Editing a minibinder against a cyanobacterial 8-oxo-dGTP diphosphatase

The starting design is an 86-residue minibinder with four helices, three of which, along with its loops, do most of the touching against the target, a cyanobacterial 8-oxo-dGTP diphosphatase. All structures and outcomes here are computed predictions, untested by experiment.

Starting design: MSERERRRRELEEKFREEVARWLEENPGKGISEEELRELLERFAEENGISVSEEFLDDLVAFAGLPPFDHAKEYAELLEMILAAAQ

Target: MLQISSPLAHKIIGVGVIWNHQKQILIDKRPAKDLLGGLWEFPGGKLEAGETLEDCIKREIQEELAIEIEVEDHLITIEHTYTDFKVTLNVYHCRYLGGEPQPLECDEIRWVTLDEINQFPFPKANEKIIAALRNNP

Predicted complex (target, then binder):
């Protein structure tokens, strides 16, 4: 095995919890063909060079759902350190402003209330986000 | 290309082939967290990478973090696996 010393990479991710006026949250279903396909998730993506977290979240949500949103209060930051890199999820409340949501990178989109969210399977890693939502809606 | 980069590319190709084979054998069906864990464990063993149960749990958790972008996440999962190989 080759010993190589390298700096720890840091993946910074912006995540949007998108609320509509009916107190529902937008969730999307991973494509059946993908890793963990058929599970539900919150939209977002990796921060790119020169972006703020607000810009990242707006860009990813436009790319994934074709909707306009306003990024509001911070909900939770989740950090996890792996052997060769670190991941930081920055989760924000967002307000839906307009556009008809389109499933551009997923199999399905749903607007669900917080009470309904337990009816949908999410990866275990999302449990902290859901717990934070219940404590600080 | 460096030795580290060559090994990384080789492992990426093998991993993509393993996932592709699973999907071809299970059409219309995604891969569950348990199935992904088993696939990752087998992959590490076949490539001489020693991994703990906790590390496998971390890899599955990473794959489940929103937002999962599959074009980017194969490379990211490989970075994690390669780090464990050191």
């Amino acid at each position: 095995m080759l010993q190589i010393s390298s700096p720890l990479a840091h993946k910074i991710i912006g995540v949007g919890v998108i609320w509509n006026h009916q107190k529902q949250i937008l969730i999307d279903k991973r494509p059946a063909k993908d890793l963990l396909g058929g599970l539900w998730e919150f939209p977002g993506g990796k921060l790119e060079a020169g972006e703020t977290l607000e810009d990242c979240i707006k860009r990813e949500i436009q790319e994934e759902l074709a909707i306009e949103i306003e990024v509001e209060d911070h909900l939770i930051t989740i950090e996890h350190t792996y052997t060769d890199f670190k991941v930081t999820l920055n989760v924000y409340h967002c307000r839906y402003l307009g556009g008809e949501p389109q499933p551009l990178e997923c199999d399905e989109i749903r607007w669900v209330t917080l009470d309904e969210i337990n009816q949908f399977p999410f990866p275990k890693a999302n449990e902290k986000i859901i717990a934070a939502l219940r404590n600080n809606p | 290309m460096s030795e580290r980069e060559r090994r990384r590319r080789e492992l990426e190709e093998k991993f993509r082939e393993e996932v592709a084979r699973w999907l071809e054998e299970n059409p219309g069906k995604g891969i569950s967290e348990e199935e992904l864990r088993e696939l990752l464990e087998r992959f590490a063993e076949e490539n001489g990478i020693s991994v703990s149960e906790e590390f496998l749990d971390d890899l599955v958790a990473f794959a489940g973090l929103p937002p999962f972008d599959h074009a980017k996440e194969y490379a990211e999962l490989l970075e994690m696996i390669l780090a464990a190989a050191q």

The binder's Ile31, Glu33, Leu36 and Tyr74 gather around the target's Leu35–Leu36 loop. Binder Phe62, Leu65 and Met80 cover a patch formed by target Tyr82, Phe85, Val87 and Leu89. This design is the first lead.

Q: Indicate whether G30L raises, lowers or preserves predicted binding.

A: It raises it, and the mutant becomes the current lead. Gly30, in a binder loop, makes a backbone hydrogen bond with target Ala32. Leucine instead rests against target Gly38, probably covering surface that glycine cannot.

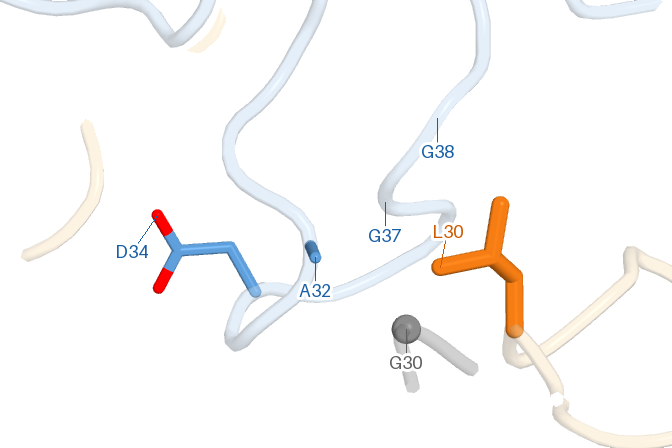
G30L near target Ala32, Gly37 and Gly38, with the old side chain gray, the new one orange and target residues blue. Dashes in these pictures mark polar contacts in a single prediction; the text follows the consensus of the predictions, so the two can differ.

Q: What's the verdict on L65M+P66L?

A: Favourable: modelled binding improves, and both edits are kept. At binder position 65 in helix 3, methionine retains target His80, gives up Val87 and reaches Leu89 and Ala125. In the following loop, Leu66 trades proline's contacts with target Val15, Leu89 and Asn126 for Ile13, and takes over the backbone hydrogen bond to target Arg30. These flexible nonpolar chains may fit the target's strands better, though neither can be credited separately.

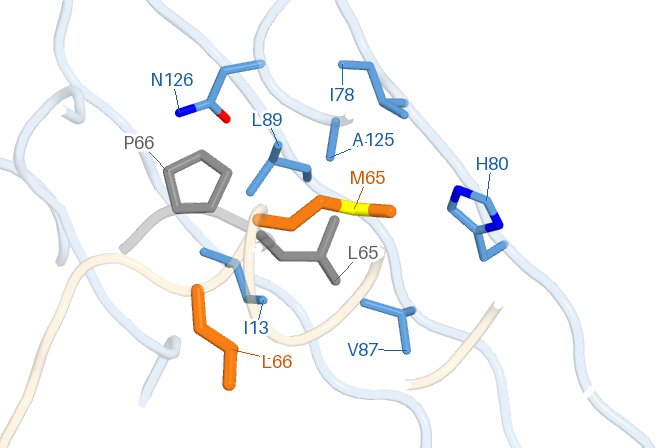
L65M+P66L with target Ile13, His80, Val87, Leu89 and Ala125.

Q: Could I31N+L36W weaken the interaction?

A: Yes, it is predicted to weaken it greatly. Binder Ile31 lies on target Leu35 and pairs its backbone with target Leu36; asparagine does neither. In binder helix 2, Trp36 keeps both target leucines and adds Asp34 and Gly37, which suggests that added bulk cannot replace the loop's grip.

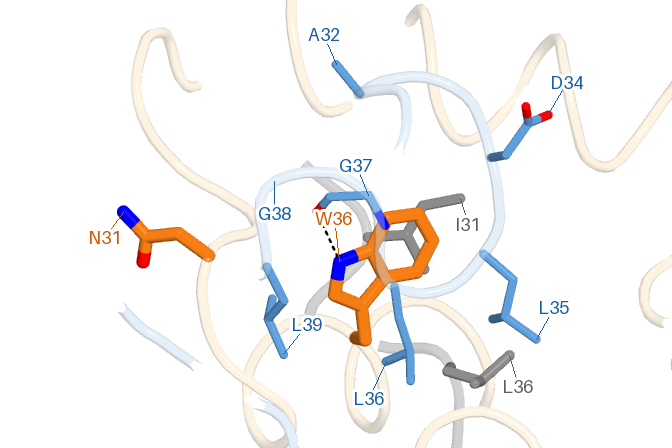
I31N+L36W along target Asp34 to Gly38.

Q: Is F62E+Q86E a poorer binder than the current lead?

A: Yes, it is expected to be far poorer, with no reliable placement. Binder Gln86 has no lasting contact, whereas Phe62 sits against target Lys11 and Val87. Putting a charge on that partly nonpolar patch is the likelier cause.

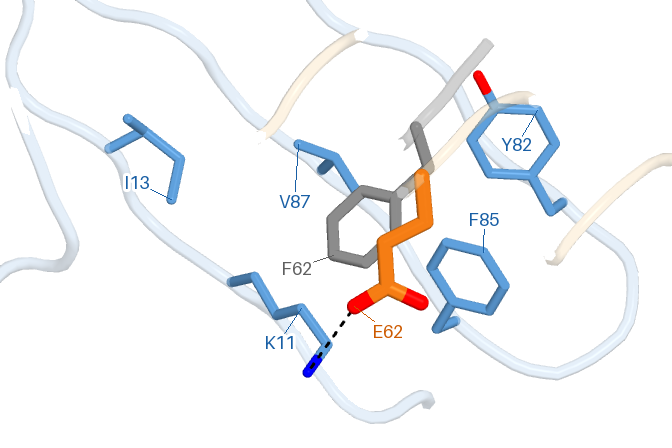
F62E with target Lys11, Phe85 and Val87.

Q: Could you check whether P67F+Y74L gives the target a stronger partner?

A: No, a much weaker one is predicted, and the binder shifts. Its loop residue Pro67 nestles against target Ile13, Pro43 and Gly44; phenylalanine moves to target Glu41 and Arg30, perhaps being too large. In helix 4, Leu74 loses tyrosine's hydrogen bond to target Asp34 and its contact with Leu35.

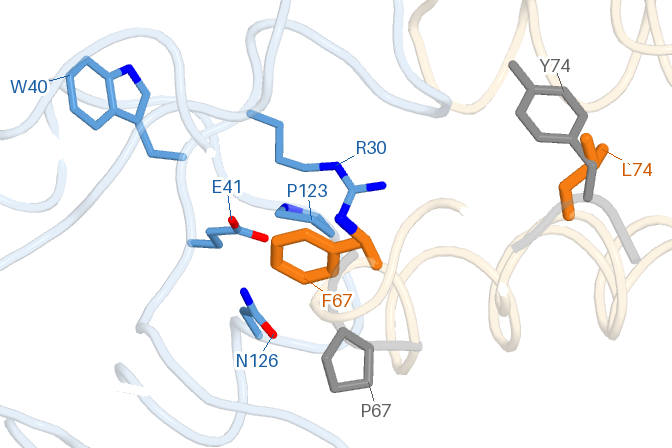
P67F+Y74L near target Arg30 and Glu41, with the old binder laid onto the new pose.

Q: Does L36F+F62M raise, lower or preserve binding?

A: It sharply lowers predicted binding, leaving no trustworthy pose. Binder Leu36 normally meets target Leu35 and Leu36, while Phe62 meets target Lys11 and Val87. Both replacements are nonpolar, so shape probably matters at one or both sites.

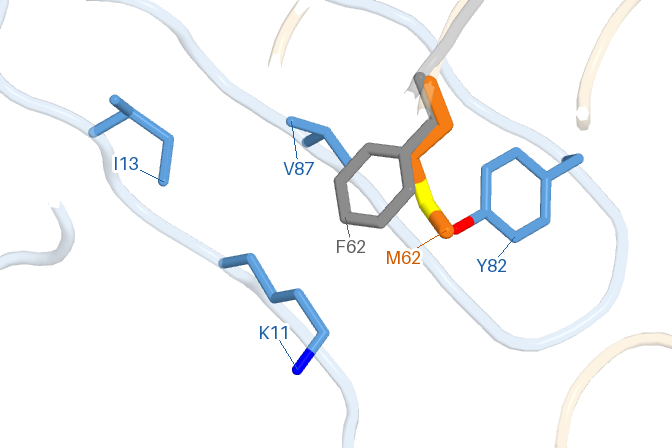
F62M with target Lys11, Tyr82 and Val87.

Q: What's the verdict on E33R+L66M?

A: Very unfavourable: modelled binding is far weaker and the placement uncertain. Binder Glu33, in helix 2, touches target Leu36 and Pro123 and hydrogen bonds to the Lys124 backbone. Arginine cannot accept such a bond and brings positive charge near a lysine, but changing binder Leu66 may also contribute.

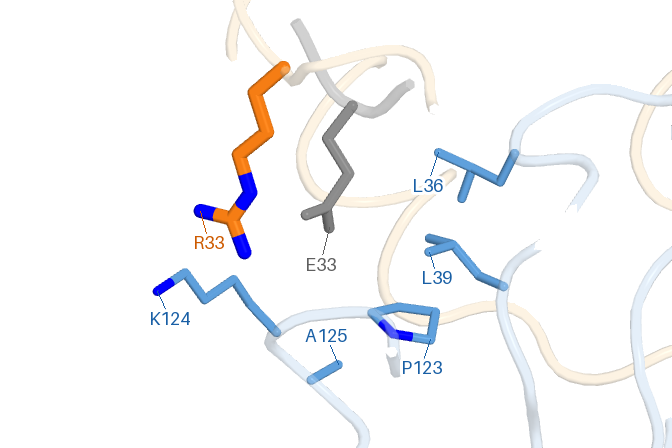
E33R with target Leu36, Pro123 and Lys124.

Q: Could A61E+M80I weaken the interaction?

A: Unlikely; it should strengthen it, and this mutant becomes the current lead. Binder position 61 only grazes the target as either residue. In helix 4, Ile80 keeps target Phe85 and exchanges Tyr82 for Lys11. A compact branched chain may suit that spot, although the edits are not separated.

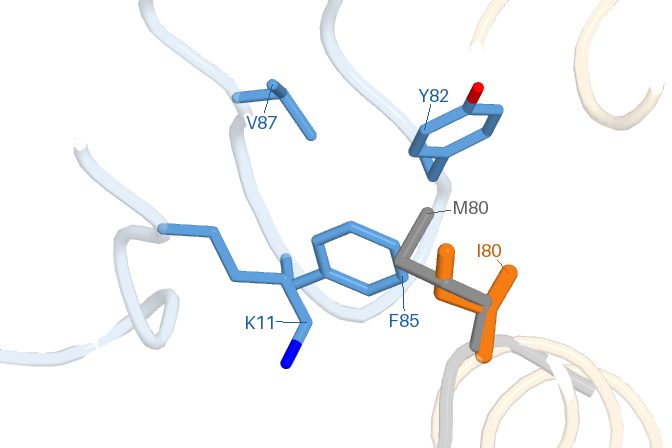
M80I with target Lys11, Tyr82 and Phe85.

Q: Is G64Y+E73M a poorer binder than the current lead?

A: Yes, far poorer in the prediction. Binder Gly64, in helix 3, skims target Leu36 and Pro123. Tyrosine presses on target Leu36 and Leu39, and binder Leu30 and Ile31 lose contacts nearby, suggesting crowding. Binder Met73 keeps target Leu35 but drops glutamate's salt bridge to Arg30.

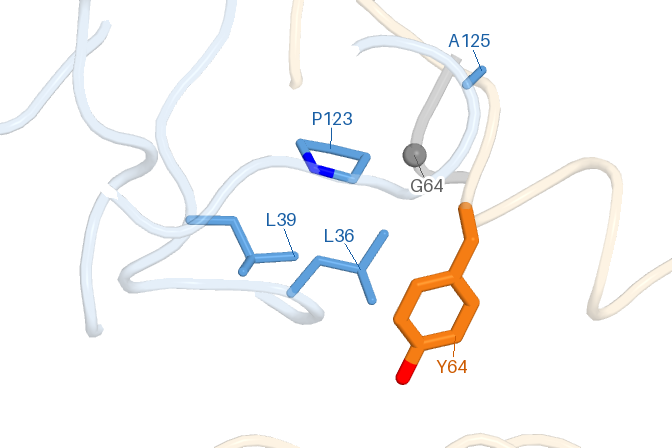
G64Y with target Leu36, Leu39 and Pro123.

Q: Does D58H+A83Y give the target a stronger partner?

A: No, a much weaker one is expected. Binder His58 retains target Tyr82 and adds a hydrogen bond to His80. Binder Tyr83, replacing a barely engaged alanine, hydrogen bonds to target Asp84 and touches Phe85. These added contacts do not explain the loss.

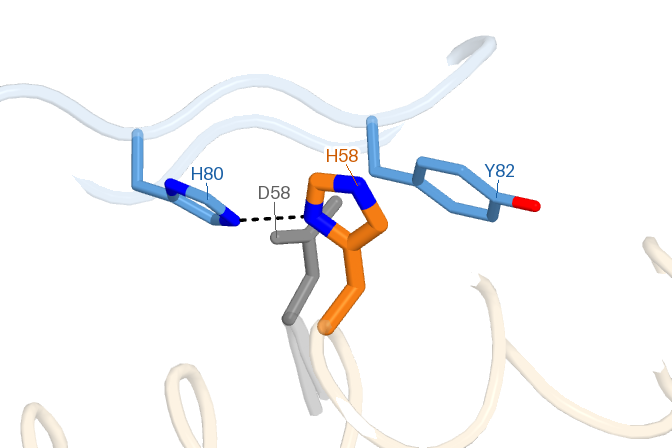
D58H with target His80 and Tyr82.

Q: Indicate whether F15L+E76A raises, lowers or preserves binding.

A: It lowers predicted binding. In binder helix 1, Leu15 falls short of target Leu35, which phenylalanine touches. In helix 4, Ala76 gives up glutamate's salt bridges to target Lys11 and Lys46. Either loss could be responsible.

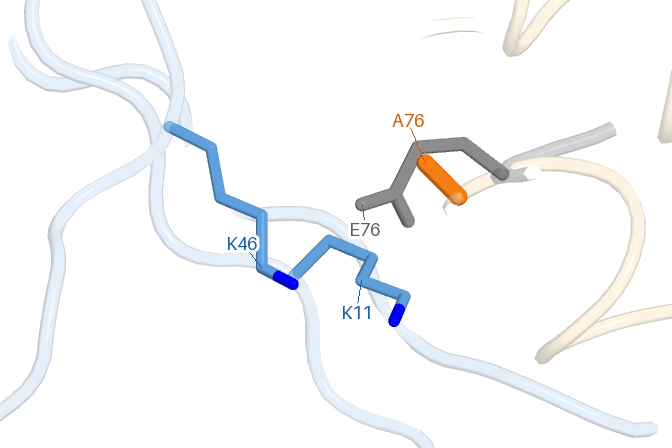
E76A with target Lys11 and Lys46.

Q: What's the verdict on D69S?

A: Unfavourable, with much weaker modelled binding. Binder Asp69, a loop residue, lies near target Glu60 and Glu105, so removing its charge looks helpful. Yet serine hardly reaches the target, binder Phe68 loses target Arg30, and binder Lys72 loses its salt bridge to target Glu48. Aspartate may hold the loop in shape.

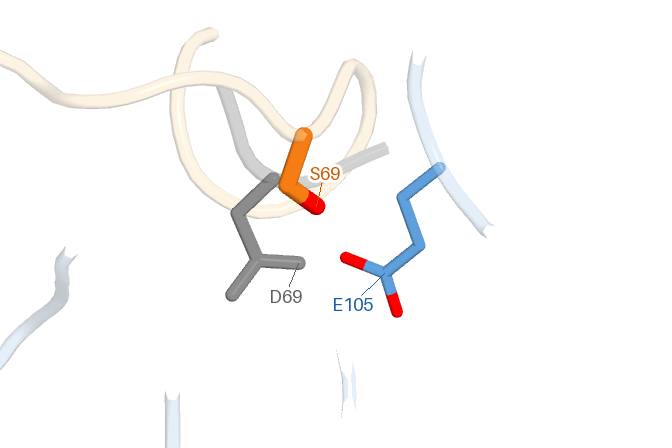
D69S with target Glu105.

Q: Could E33Q+L66K weaken the interaction?

A: Yes, it likely weakens it severely, and no dependable pose emerges. Binder Gln33 removes the charge near target Lys124, while Lys66 puts a charge where leucine meets target Ile13. As with E33R+L66M, both positions change, so the blame cannot be assigned.

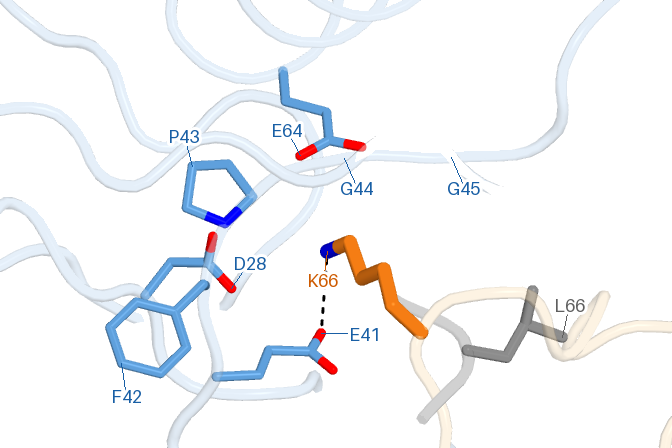
L66K with target Glu41, Pro43, Gly44 and Glu64.

Q: Is F55E+F68P a poorer binder than the current lead?

A: Yes, it is predicted to be far poorer. Binder position 55 has no steady contact either way. Pro68 still touches target Arg30, Pro31 and Asp34, but loses phenylalanine's backbone hydrogen bond to Glu41. Binder Leu66 and Pro67 also lose contacts, suggesting a distorted loop.

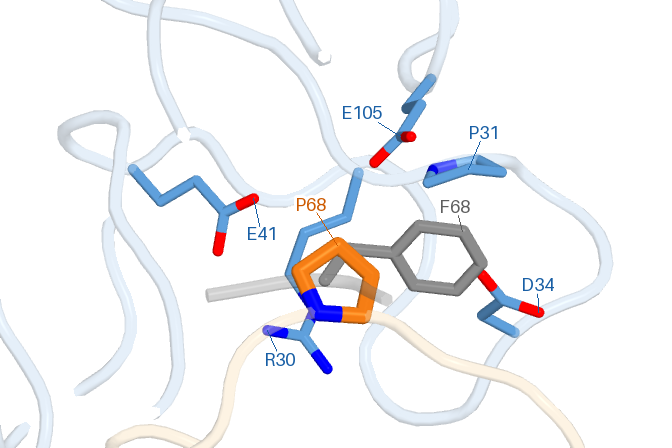
F68P with target Arg30, Pro31, Asp34 and Glu41.

Q: Could you check whether I31L+L77W gives the target a stronger partner?

A: No, a far weaker one is computed. Binder Leu31 keeps its backbone bond to target Leu36 but loses Leu35 and Gly37. Binder Trp77 reaches target Ala9, Lys11 and Phe85, where leucine only brushes Leu35. Binder Phe68 slips off target Arg30 and Pro31, perhaps because the large ring disturbs the fit.

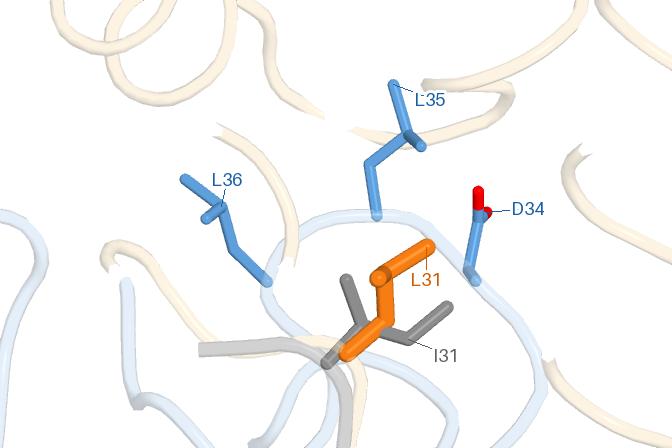
I31L with target Asp34, Leu35 and Leu36.

Q: Does F68P alone raise, lower or preserve binding?

A: It greatly lowers predicted binding, so the earlier loss does not require F55E. Binder Pro68 now merely touches target Glu41, leaving Arg30, Pro31 and Asp34. Proline lacks a backbone NH, which probably explains why the hydrogen bond to Glu41 disappears in both mutants.

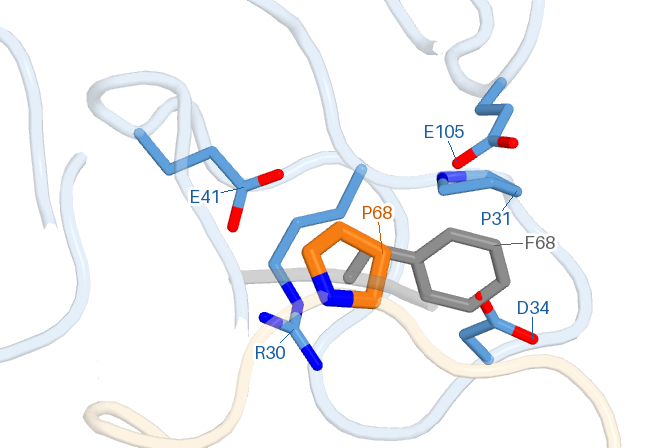
F68P with target Arg30, Pro31, Asp34 and Glu41.

Q: What's the verdict on E73I?

A: Favourable: predicted binding improves, and the edit is kept. Binder Ile73 stays on target Leu35 but gives up the salt bridge to Arg30, which now bonds to the backbone of binder Ala63. Binder Lys72 gains a salt bridge to target Glu60. A nonpolar neighbour seems to suit target Leu35, hinting that tyrosine was the problem in G64Y+E73M, although methionine is untested alone.

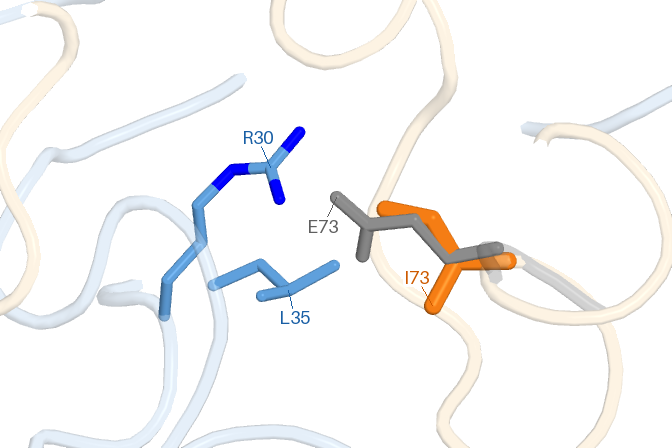
E73I with target Arg30 and Leu35.

The best design carries G30L+A61E+L65M+P66L+E73I+M80I. It has a confidently modelled interface and is predicted to bind far better than the start.

Final design: MSERERRRRELEEKFREEVARWLEENPGKLISEEELRELLERFAEENGISVSEEFLDDLVEFAGMLPFDHAKIYAELLEIILAAAQ

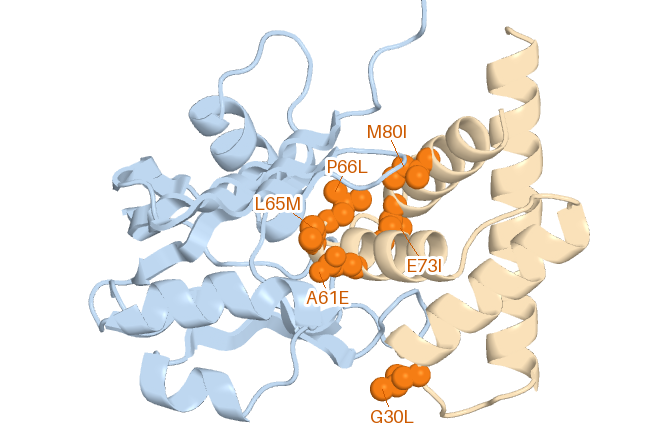
The final complex, with the target pale blue, the binder pale orange and the changed side chains as orange spheres.

The predictions favour nonpolar cover for the target's Ala32–Gly38 loop, supplied by binder Leu30, Ile31, Leu36 and Ile73, with Tyr74 hydrogen bonding to target Asp34. Over the target's strands and Phe85, they favour aromatic Phe62 and aliphatic Met65, Leu66 and Ile80. The binder's central loop fares best with compact Pro67, the ring and backbone NH of Phe68, and Asp69 despite its acidic neighbours. Acidic binder residues at 33 and 76 appear to suit the target's lysines.

The clearest edits to avoid are proline at binder position 68 and serine at 69. Paired edits also warn, less conclusively, against charge at 62 or 66, replacing Ile31, and large rings at 36, 64, 67, 77 or 83.